# Mutational analysis of a minibinder against a UspA domain-containing protein

The target was a UspA domain-containing protein from Haloarculaceae.

Target sequence: MLSRLVHSYMTILVAVANDAVSEEVLDTAVKLGEAFDAELYVVHLLDDHLADAEAKRVRDMLRDRLADETVVATVALEHVGRSNAREGTRIGQELLEVAADVDITHIVMGHEPKGLRGRLASGDAAFSVVDAASVPVTIVPNTGA

Starting minibinder, 73 residues: MSEEEKEKERIEKIVELLQRGGFATITKDKEQFKKIKKEIEELGFTPVEKEALKKGASVIVFLPKSMVKLLKQ

Co-folded model of the target and the binder:
Amino acid sequence: MLSRLVHSYMTILVAVANDAVSEEVLDTAVKLGEAFDAELYVVHLLDDHLADAEAKRVRDMLRDRLADETVVATVALEHVGRSNAREGTRIGQELLEVAADVDITHIVMGHEPKGLRGRLASGDAAFSVVDAASVPVTIVPNTGA
Amino acid sequence: MSEEEKEKERIEKIVELLQRGGFATITKDKEQFKKIKKEIEELGFTPVEKEALKKGASVIVFLPKSMVKLLKQ
């Protein structure tokens, strides 16, 4: 049974940092998009040190990586603002701003397994988003495999 | 055991499962939780852990069904 594309449209925000993109994060996001009949809005998060040309290359690489997937994906660049807040808090604030603008219903983000314990205990970006946006957050370990 | 120590143990368990190739979904909304669990199970994943955390959030950890078979040795 096909739903009207515009009416039943759901969007998953996929947060990708400046580091190498994890295939586990992308694979999980695609599977969730298929399960929820949703499109992906992939945000490449930029710090203020990344050159514009390099940012555009990563964006284009992500677009190429996702072009043949069954889910429709949009790839955007977003700068993470500088402030005296911790990195997780700054990332969470940026994701909330994007979620307000794009009508996001689910957020997917990656975390390094080694540091994940401290991030869950301290209430980093994922908890900040759950508290403020009332959308679920899925954390995918970035194993580098 | 204090509540802080209990939460630390729950977090350690979640981290261990995630390091084995799982993923975790965090939500405060019980209805979102039910919908997410149902859809992810249809993809061939199995919820292996559900924990309540401070700040009123719940965490569900999922593993692929094939991985759960391997872990039951």

All structures and mutational effects were obtained by computation rather than by experiment.

## 1. I11K and Q19S

Modeling suggested that, upon mutations I11K and Q19S, the binder lost affinity for the target. In the binder's first helix, Ile11 had rested against target Arg117, Leu120 and Ala121, whereas Gln19 only grazed target Pro113. The mutant could not be placed reliably. Lysine may have been a poor match for that largely nonpolar patch, although the two mutations were not separated.

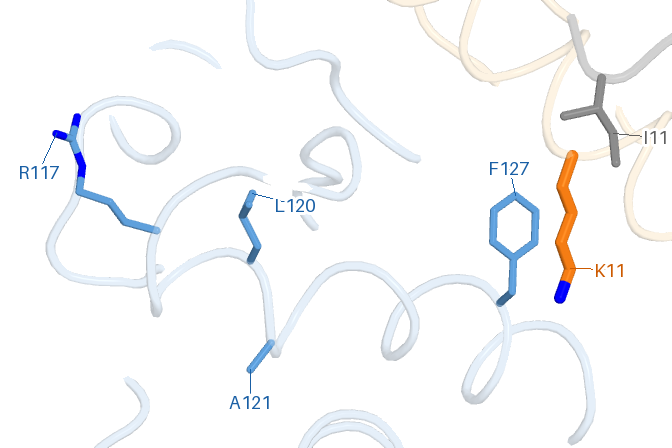
I11K, with the old side chain in gray, the new one in orange and target Arg117, Leu120, Ala121 and Phe127 in blue. Here and below, any dashes link polar atoms that lie close in one sampled model; only those that persist from model to model count as bonds in the text.

## 2. K28H

When K28H was modeled, the complex was greatly destabilized. Lys28, in a binder loop, had lain against target Val130 and formed a salt bridge with Asp131. No dependable binding mode emerged for the mutant. Histidine is shorter and mostly uncharged, so it probably could not reproduce lysine's polar contacts.

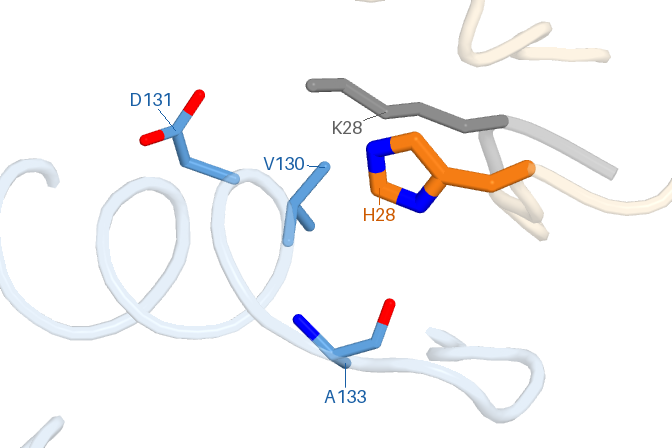
K28H beside target Val130, Asp131 and Ala133.

## 3. I11K and A57K

When I11K and A57K were introduced into the running best, still the starting design, predicted binding declined. Both put a charge where a nonpolar side chain had met the target: Ile11 at the Leu120 patch, and Ala57, in the binder's third strand, at target Phe127. The mutant's placement was uncertain, and neither mutation could be blamed alone.

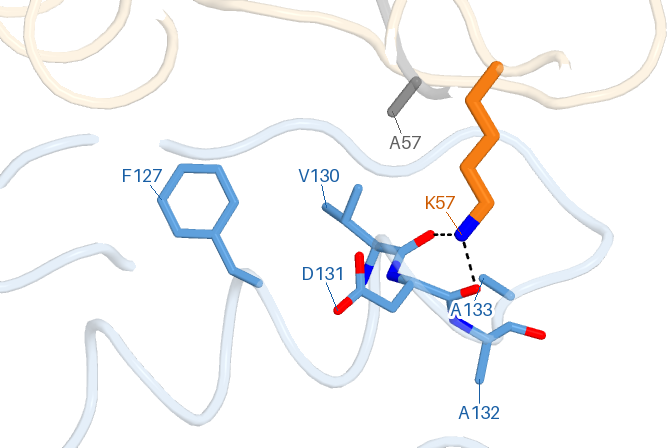
A57K near target Phe127, Val130 and Asp131.

## 4. T27E

The prediction was that, should T27E be made, recognition of the target would deteriorate sharply. Thr27, in the binder's first strand, had sat against target Pro136, and no convincing complex formed after its replacement. A longer, charged glutamate presumably fitted poorly against the nonpolar proline ring.

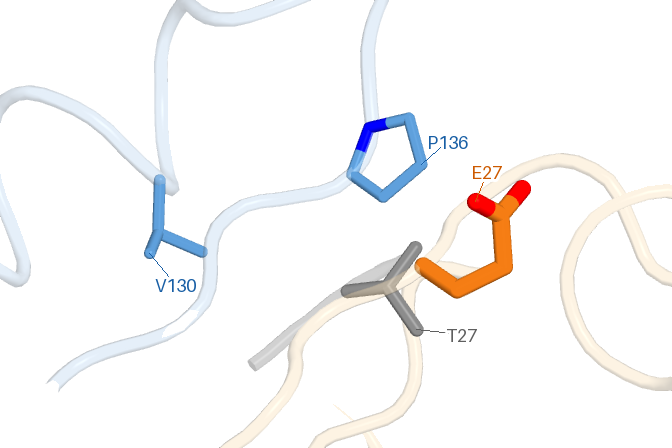
T27E with target Val130 and Pro136.

## 5. E12Y, T25F and F45A

Following E12Y, T25F and F45A, the binder was predicted to bind far more weakly. Binder Glu12 had formed a salt bridge with target Arg117, Thr25 had hydrogen-bonded to target Thr138, and Phe45 had leaned on target Lys31. The mutations removed the charge, hydroxyl and ring behind these respective contacts. Any of these losses could have mattered, and the mutant had no well-defined position.

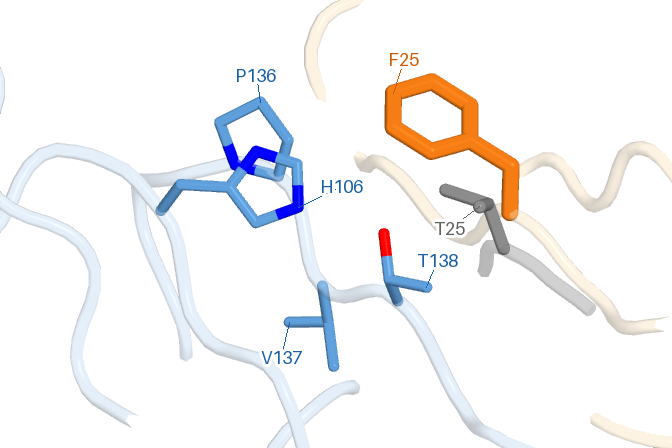
T25F near target His106, Pro136, Val137 and Thr138.

## 6. E12Y, A24L and Q32L

Modeling suggested that, upon mutations E12Y, A24L and Q32L, the binder lost much of its affinity. Binder Ala24 had shared a backbone hydrogen bond with target Ile139, pairing the two proteins strand to strand. Gln32, in the binder's second helix, had bonded to the backbone of target Ser134 and touched Pro136. No reliable arrangement was found, so crowding by Leu24 and the loss of polar contacts at positions 12 and 32 all remained possible causes.

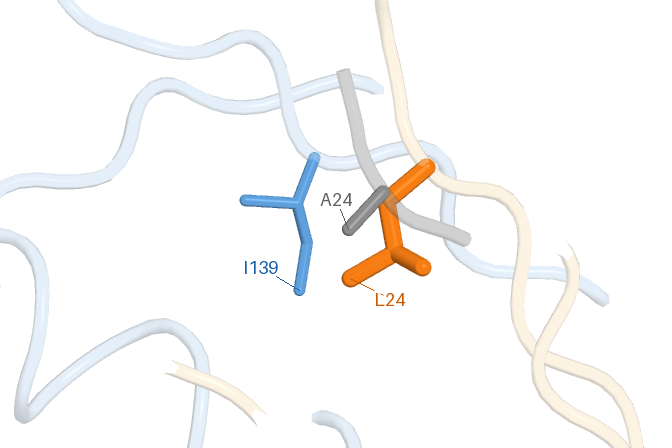
A24L beside target Ile139.

## 7. A24F and K55L

When A24F and K55L were modeled, the complex was strongly destabilized, and its geometry was left unresolved. Binder Lys55, in a loop, had only brushed target Gly123 and Asp131, which made position 24 the likelier cause. As with leucine, a bulky side chain there may have obstructed backbone pairing with target Ile139, though neither was tested alone.

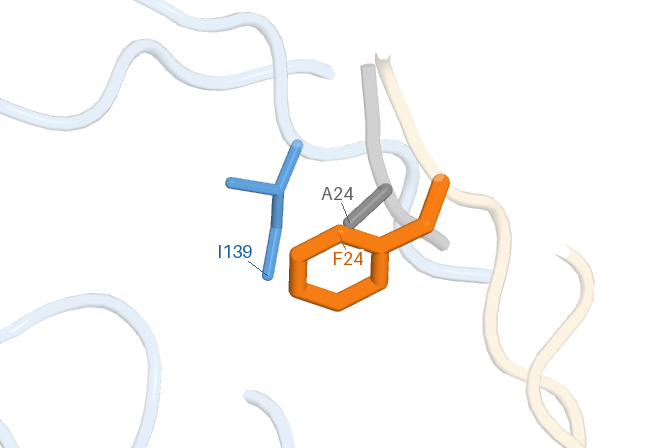
A24F beside target Ile139.

## 8. E12D, K28A and E39W

When E12D, K28A and E39W were introduced into the running best, computed binding declined steeply. The first shortened the binder's acidic partner for target Arg117, and the second removed its basic partner for target Asp131. The third placed a large ring where binder Glu39 had met target Ala35 and Phe36. Without a trustworthy structure, their contributions could not be distinguished.

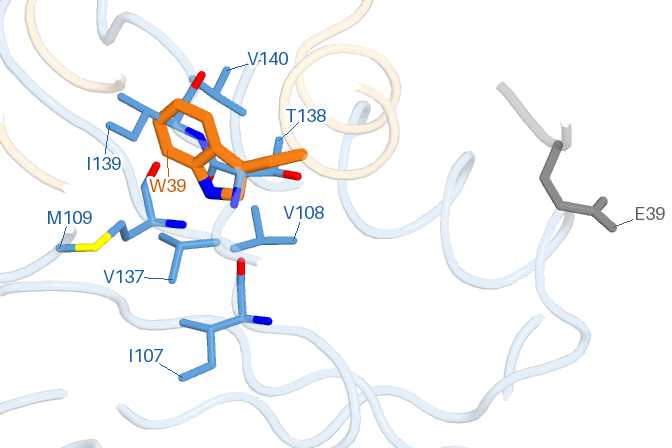
E39W, with the mutant laid onto the earlier design's pose, shown with target Ile107 to Met109 and Val137 to Val140.

## 9. Q19S, I40T and L43A

Should Q19S, I40T and L43A be made, the modeling indicated, recognition of the target would improve greatly. In the binder's second helix, Ile40 had contacted target Leu32, and Leu43 had contacted target Lys31 and Ala35. The smaller Thr40 and Ala43 merely skimmed target Phe36 and Ala35, respectively, while Ser19 stayed at the fringe of target Pro113.

Binder Leu18 and Leu53 also lost their respective contacts with target Leu116 and Phe127, so the contacts did not explain the gain. Less bulk may have let the helix settle more comfortably. All three mutations were carried forward in the new running best.

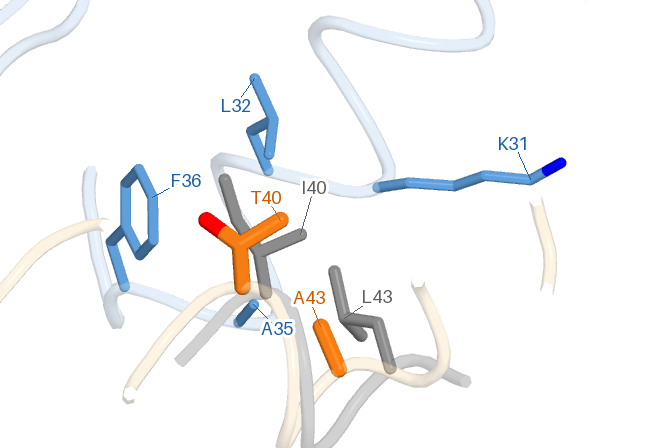
L43A and I40T with target Lys31, Leu32, Ala35 and Phe36.

## 10. Q32E and K54L

Following Q32E and K54L, the binder was expected to bind about as strongly as before. Binder position 32 lost its hydrogen bond to target Ser134 and most of its contact with Val135 and Pro136. Binder Leu54, replacing a peripheral lysine, reached target Phe127, as did binder Ala57, and Leu18 regained target Leu116. Gains and losses may have cancelled, and neither mutation was kept.

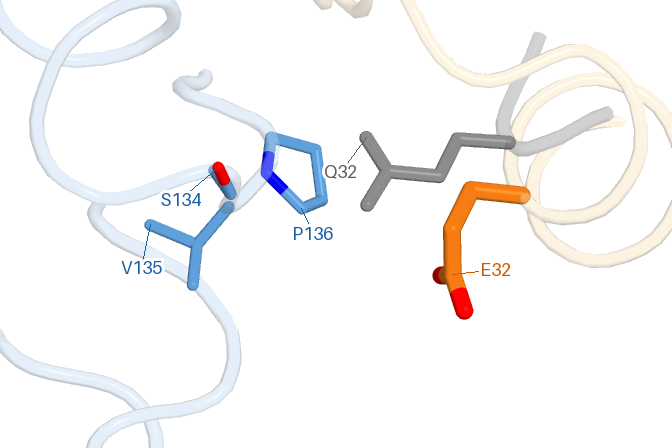
Q32E beside target Ser134, Val135 and Pro136.

## 11. F23K

Modeling suggested that, upon mutation F23K, the binder suffered a large loss of affinity. Phe23, in the binder's first strand, had nestled among target Thr28, Leu32, Thr138 and Val140, between a helix and a strand. The mutant found no settled position, probably because a flexible, charged chain could not replace a broad ring in this largely nonpolar site.

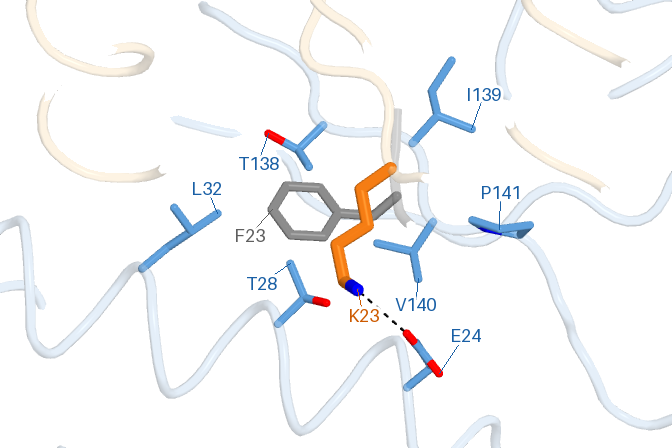
F23K among target Thr28, Leu32, Thr138 and Val140.

## 12. L53Y

When L53Y was modeled, the stability of the complex was essentially unaffected. This residue of the binder's second strand exchanged target Leu120 for Val130. Binder Lys28 gained a hydrogen bond to the backbone of target Ala133, and Lys54 a salt bridge with target Asp131. The added contacts brought no clear benefit, and the running best was retained.

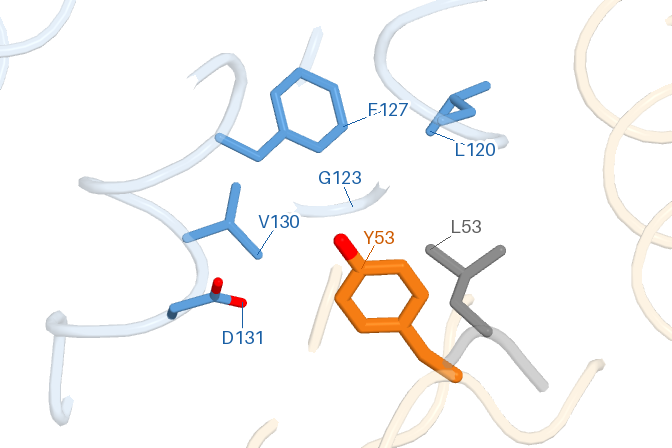
L53Y with target Leu120, Phe127, Val130 and Asp131.

## 13. K8R and L18A

When K8R and L18A were introduced into the running best, predicted binding improved. Binder Lys8 had lacked a steady partner, but Arg8 lay against target Phe127 and formed a salt bridge with Asp131. Binder Ala18 kept the leucine's contact with target Pro141.

The pose also shifted. Binder Ile11 left target Arg117, Leu120 and Ala121 for Phe127, which binder Glu12 now touched too, and binder Val15 reached target Ile139. Arginine's flat, charged end suits an aromatic ring beside an acid, but the smaller Ala18 may also have enabled the shift. Both mutations were carried forward.

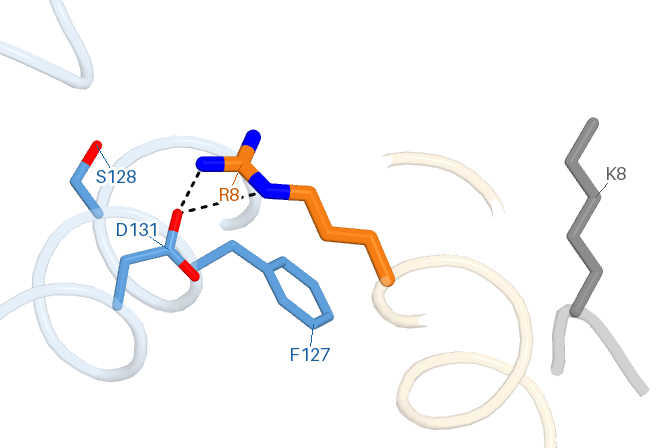
K8R, with the old binder laid onto the new pose, near target Phe127, Ser128 and Asp131.

## 14. A18L and K28L

Should A18L and K28L be made, recognition was predicted to deteriorate severely. Binder Lys28 had by now been hydrogen-bonding to the backbone of target Val130 and Ala133, which a leucine side chain cannot do. Restoring binder Leu18 beside target Pro141 might also have opposed the shifted pose. The mutant yielded no credible complex to distinguish these explanations.

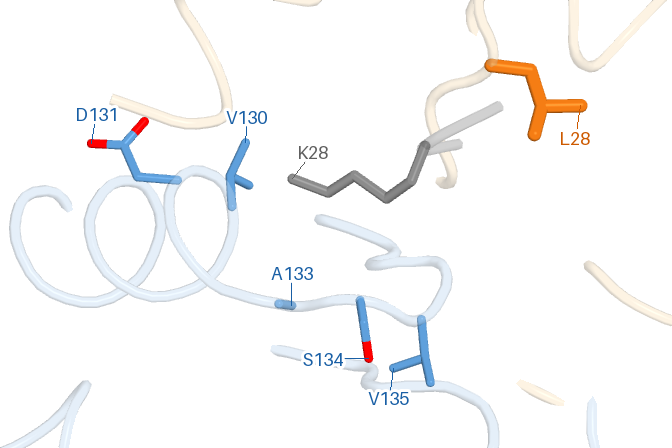
K28L, with the mutant laid onto the earlier design's pose, near target Val130, Ala133 and Ser134.

## 15. F23T and E39W

Following F23T and E39W, the binder was computed to bind much more weakly. Binder Thr23 retained target Val140 but lost Thr28, Leu32 and Thr138, and binder Ile26 parted from target Ile139. Binder Trp39 spread over target Lys31, Leu32 and Ala35, whereas glutamate had touched Phe36. The underfilled Phe23 site was a plausible cause, although tryptophan may have contributed.

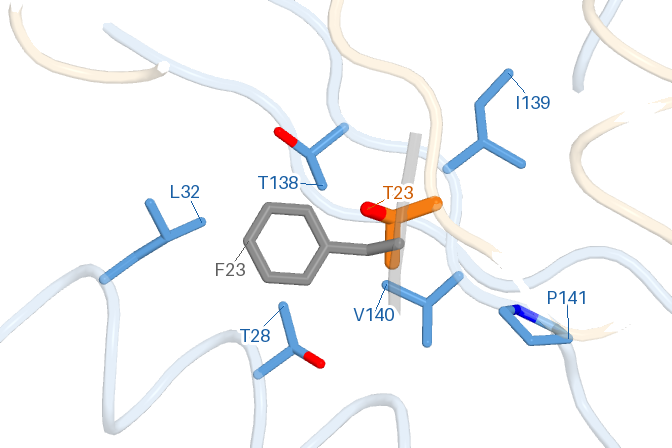
F23T among target Thr28, Leu32, Thr138 and Val140.

## 16. I11K

Modeling suggested that, upon mutation I11K, the binder gained affinity. Lys11 preserved the contact with target Phe127 and added a salt bridge with Asp131. Further bridges linked binder Arg8 to target Asp124 and binder Glu9 to target Lys114, although contacts with target Ser134 were lost.

The same mutation had been part of the less favorable mutants 1 and 3, when position 11 faced target Leu120. The shifted pose had apparently brought it within reach of a complementary charge. This mutant became the running best.

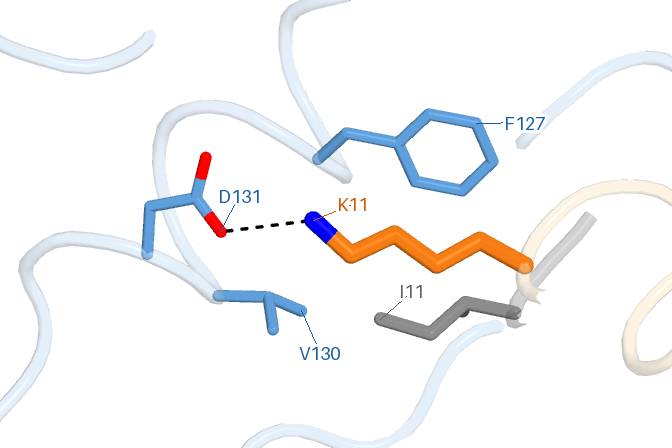
I11K with target Phe127, Val130 and Asp131.

## 17. F23E

When F23E was modeled, the complex was greatly destabilized, and the binder could not be positioned with confidence. The binder's ring had still occupied the site formed by target Thr28, Leu32, Thr138 and Val140. Either charge had now fared badly there, consistent with a need for hydrophobic bulk.

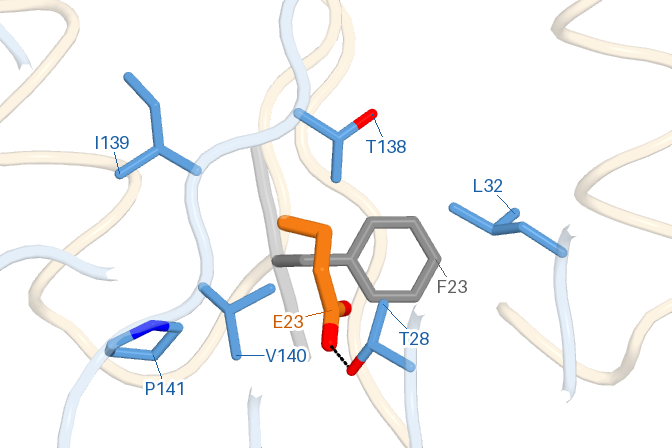
F23E among target Thr28, Leu32, Thr138 and Val140.

## 18. K11Q and A43V

When K11Q and A43V were introduced into the running best, predicted binding declined. Binder Gln11 still touched target Phe127 but lacked the salt bridge with Asp131, and the bridges made by binder Arg8 and Glu9 also disappeared. Binder Val43 made fuller contact with target Ala35. The lost charge pairs were a likely cause, though added bulk at position 43 could not be excluded. Neither mutation was kept.

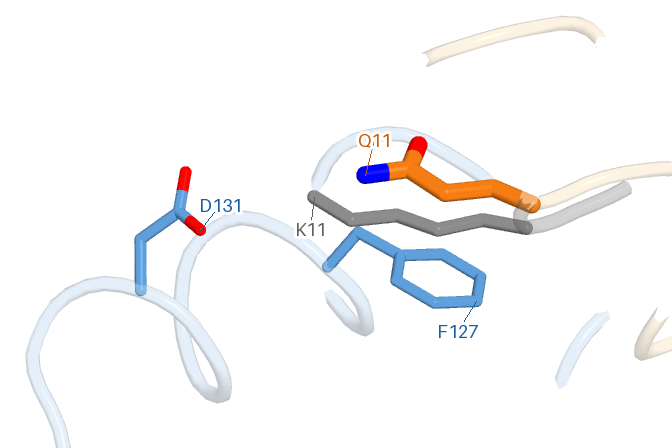
K11Q beside target Phe127 and Asp131.

## The final design and the target's preferences

The best design was mutant 16, carrying K8R, I11K, L18A, Q19S, I40T and L43A. It was predicted to bind far better than the starting design, with a confidently modeled interface.

Final sequence: MSEEEKERERKEKIVELASRGGFATITKDKEQFKKIKKETEEAGFTPVEKEALKKGASVIVFLPKSMVKLLKQ

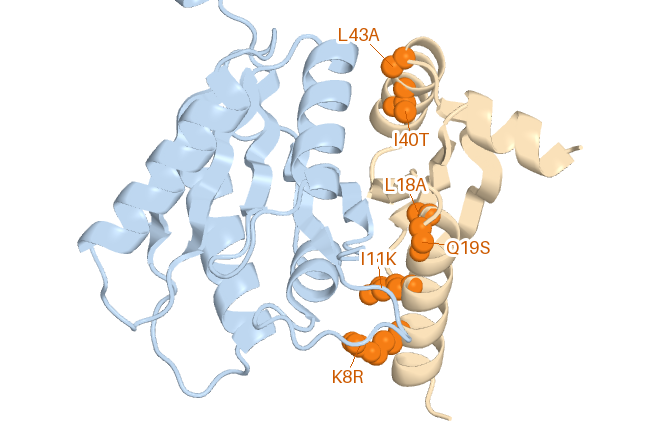
The final complex, with the target in pale blue, the binder in pale orange and side chains that differ from the start as orange spheres.

The predictions favored a binder whose first strand paired with the target's, through backbone bonds from Ala24 and Ile26 to target Ile139 and Val137. The clearest side-chain preferences, each supported by a single mutation, were a large hydrophobic ring at binder position 23, a compact threonine at 27, and lysine at 28 for polar contacts around target Asp131 and Ala133. Combined mutations suggested, less firmly, keeping binder Ala24 small and preserving the hydroxyl of Thr25 for target Thr138.

On the binder's first helix, the predictions favored long, positive side chains at positions 8 and 11, able to lie against target Phe127 while reaching Asp124 and Asp131. Lysine at 11 helped only after the pose had shifted. Smaller residues at binder positions 18, 19, 40 and 43 accompanied gains but were never isolated. The changes to avoid were charge or lost bulk at binder position 23, glutamate at 27, replacement of Lys28 and, probably, bulky side chains at 24 and 25.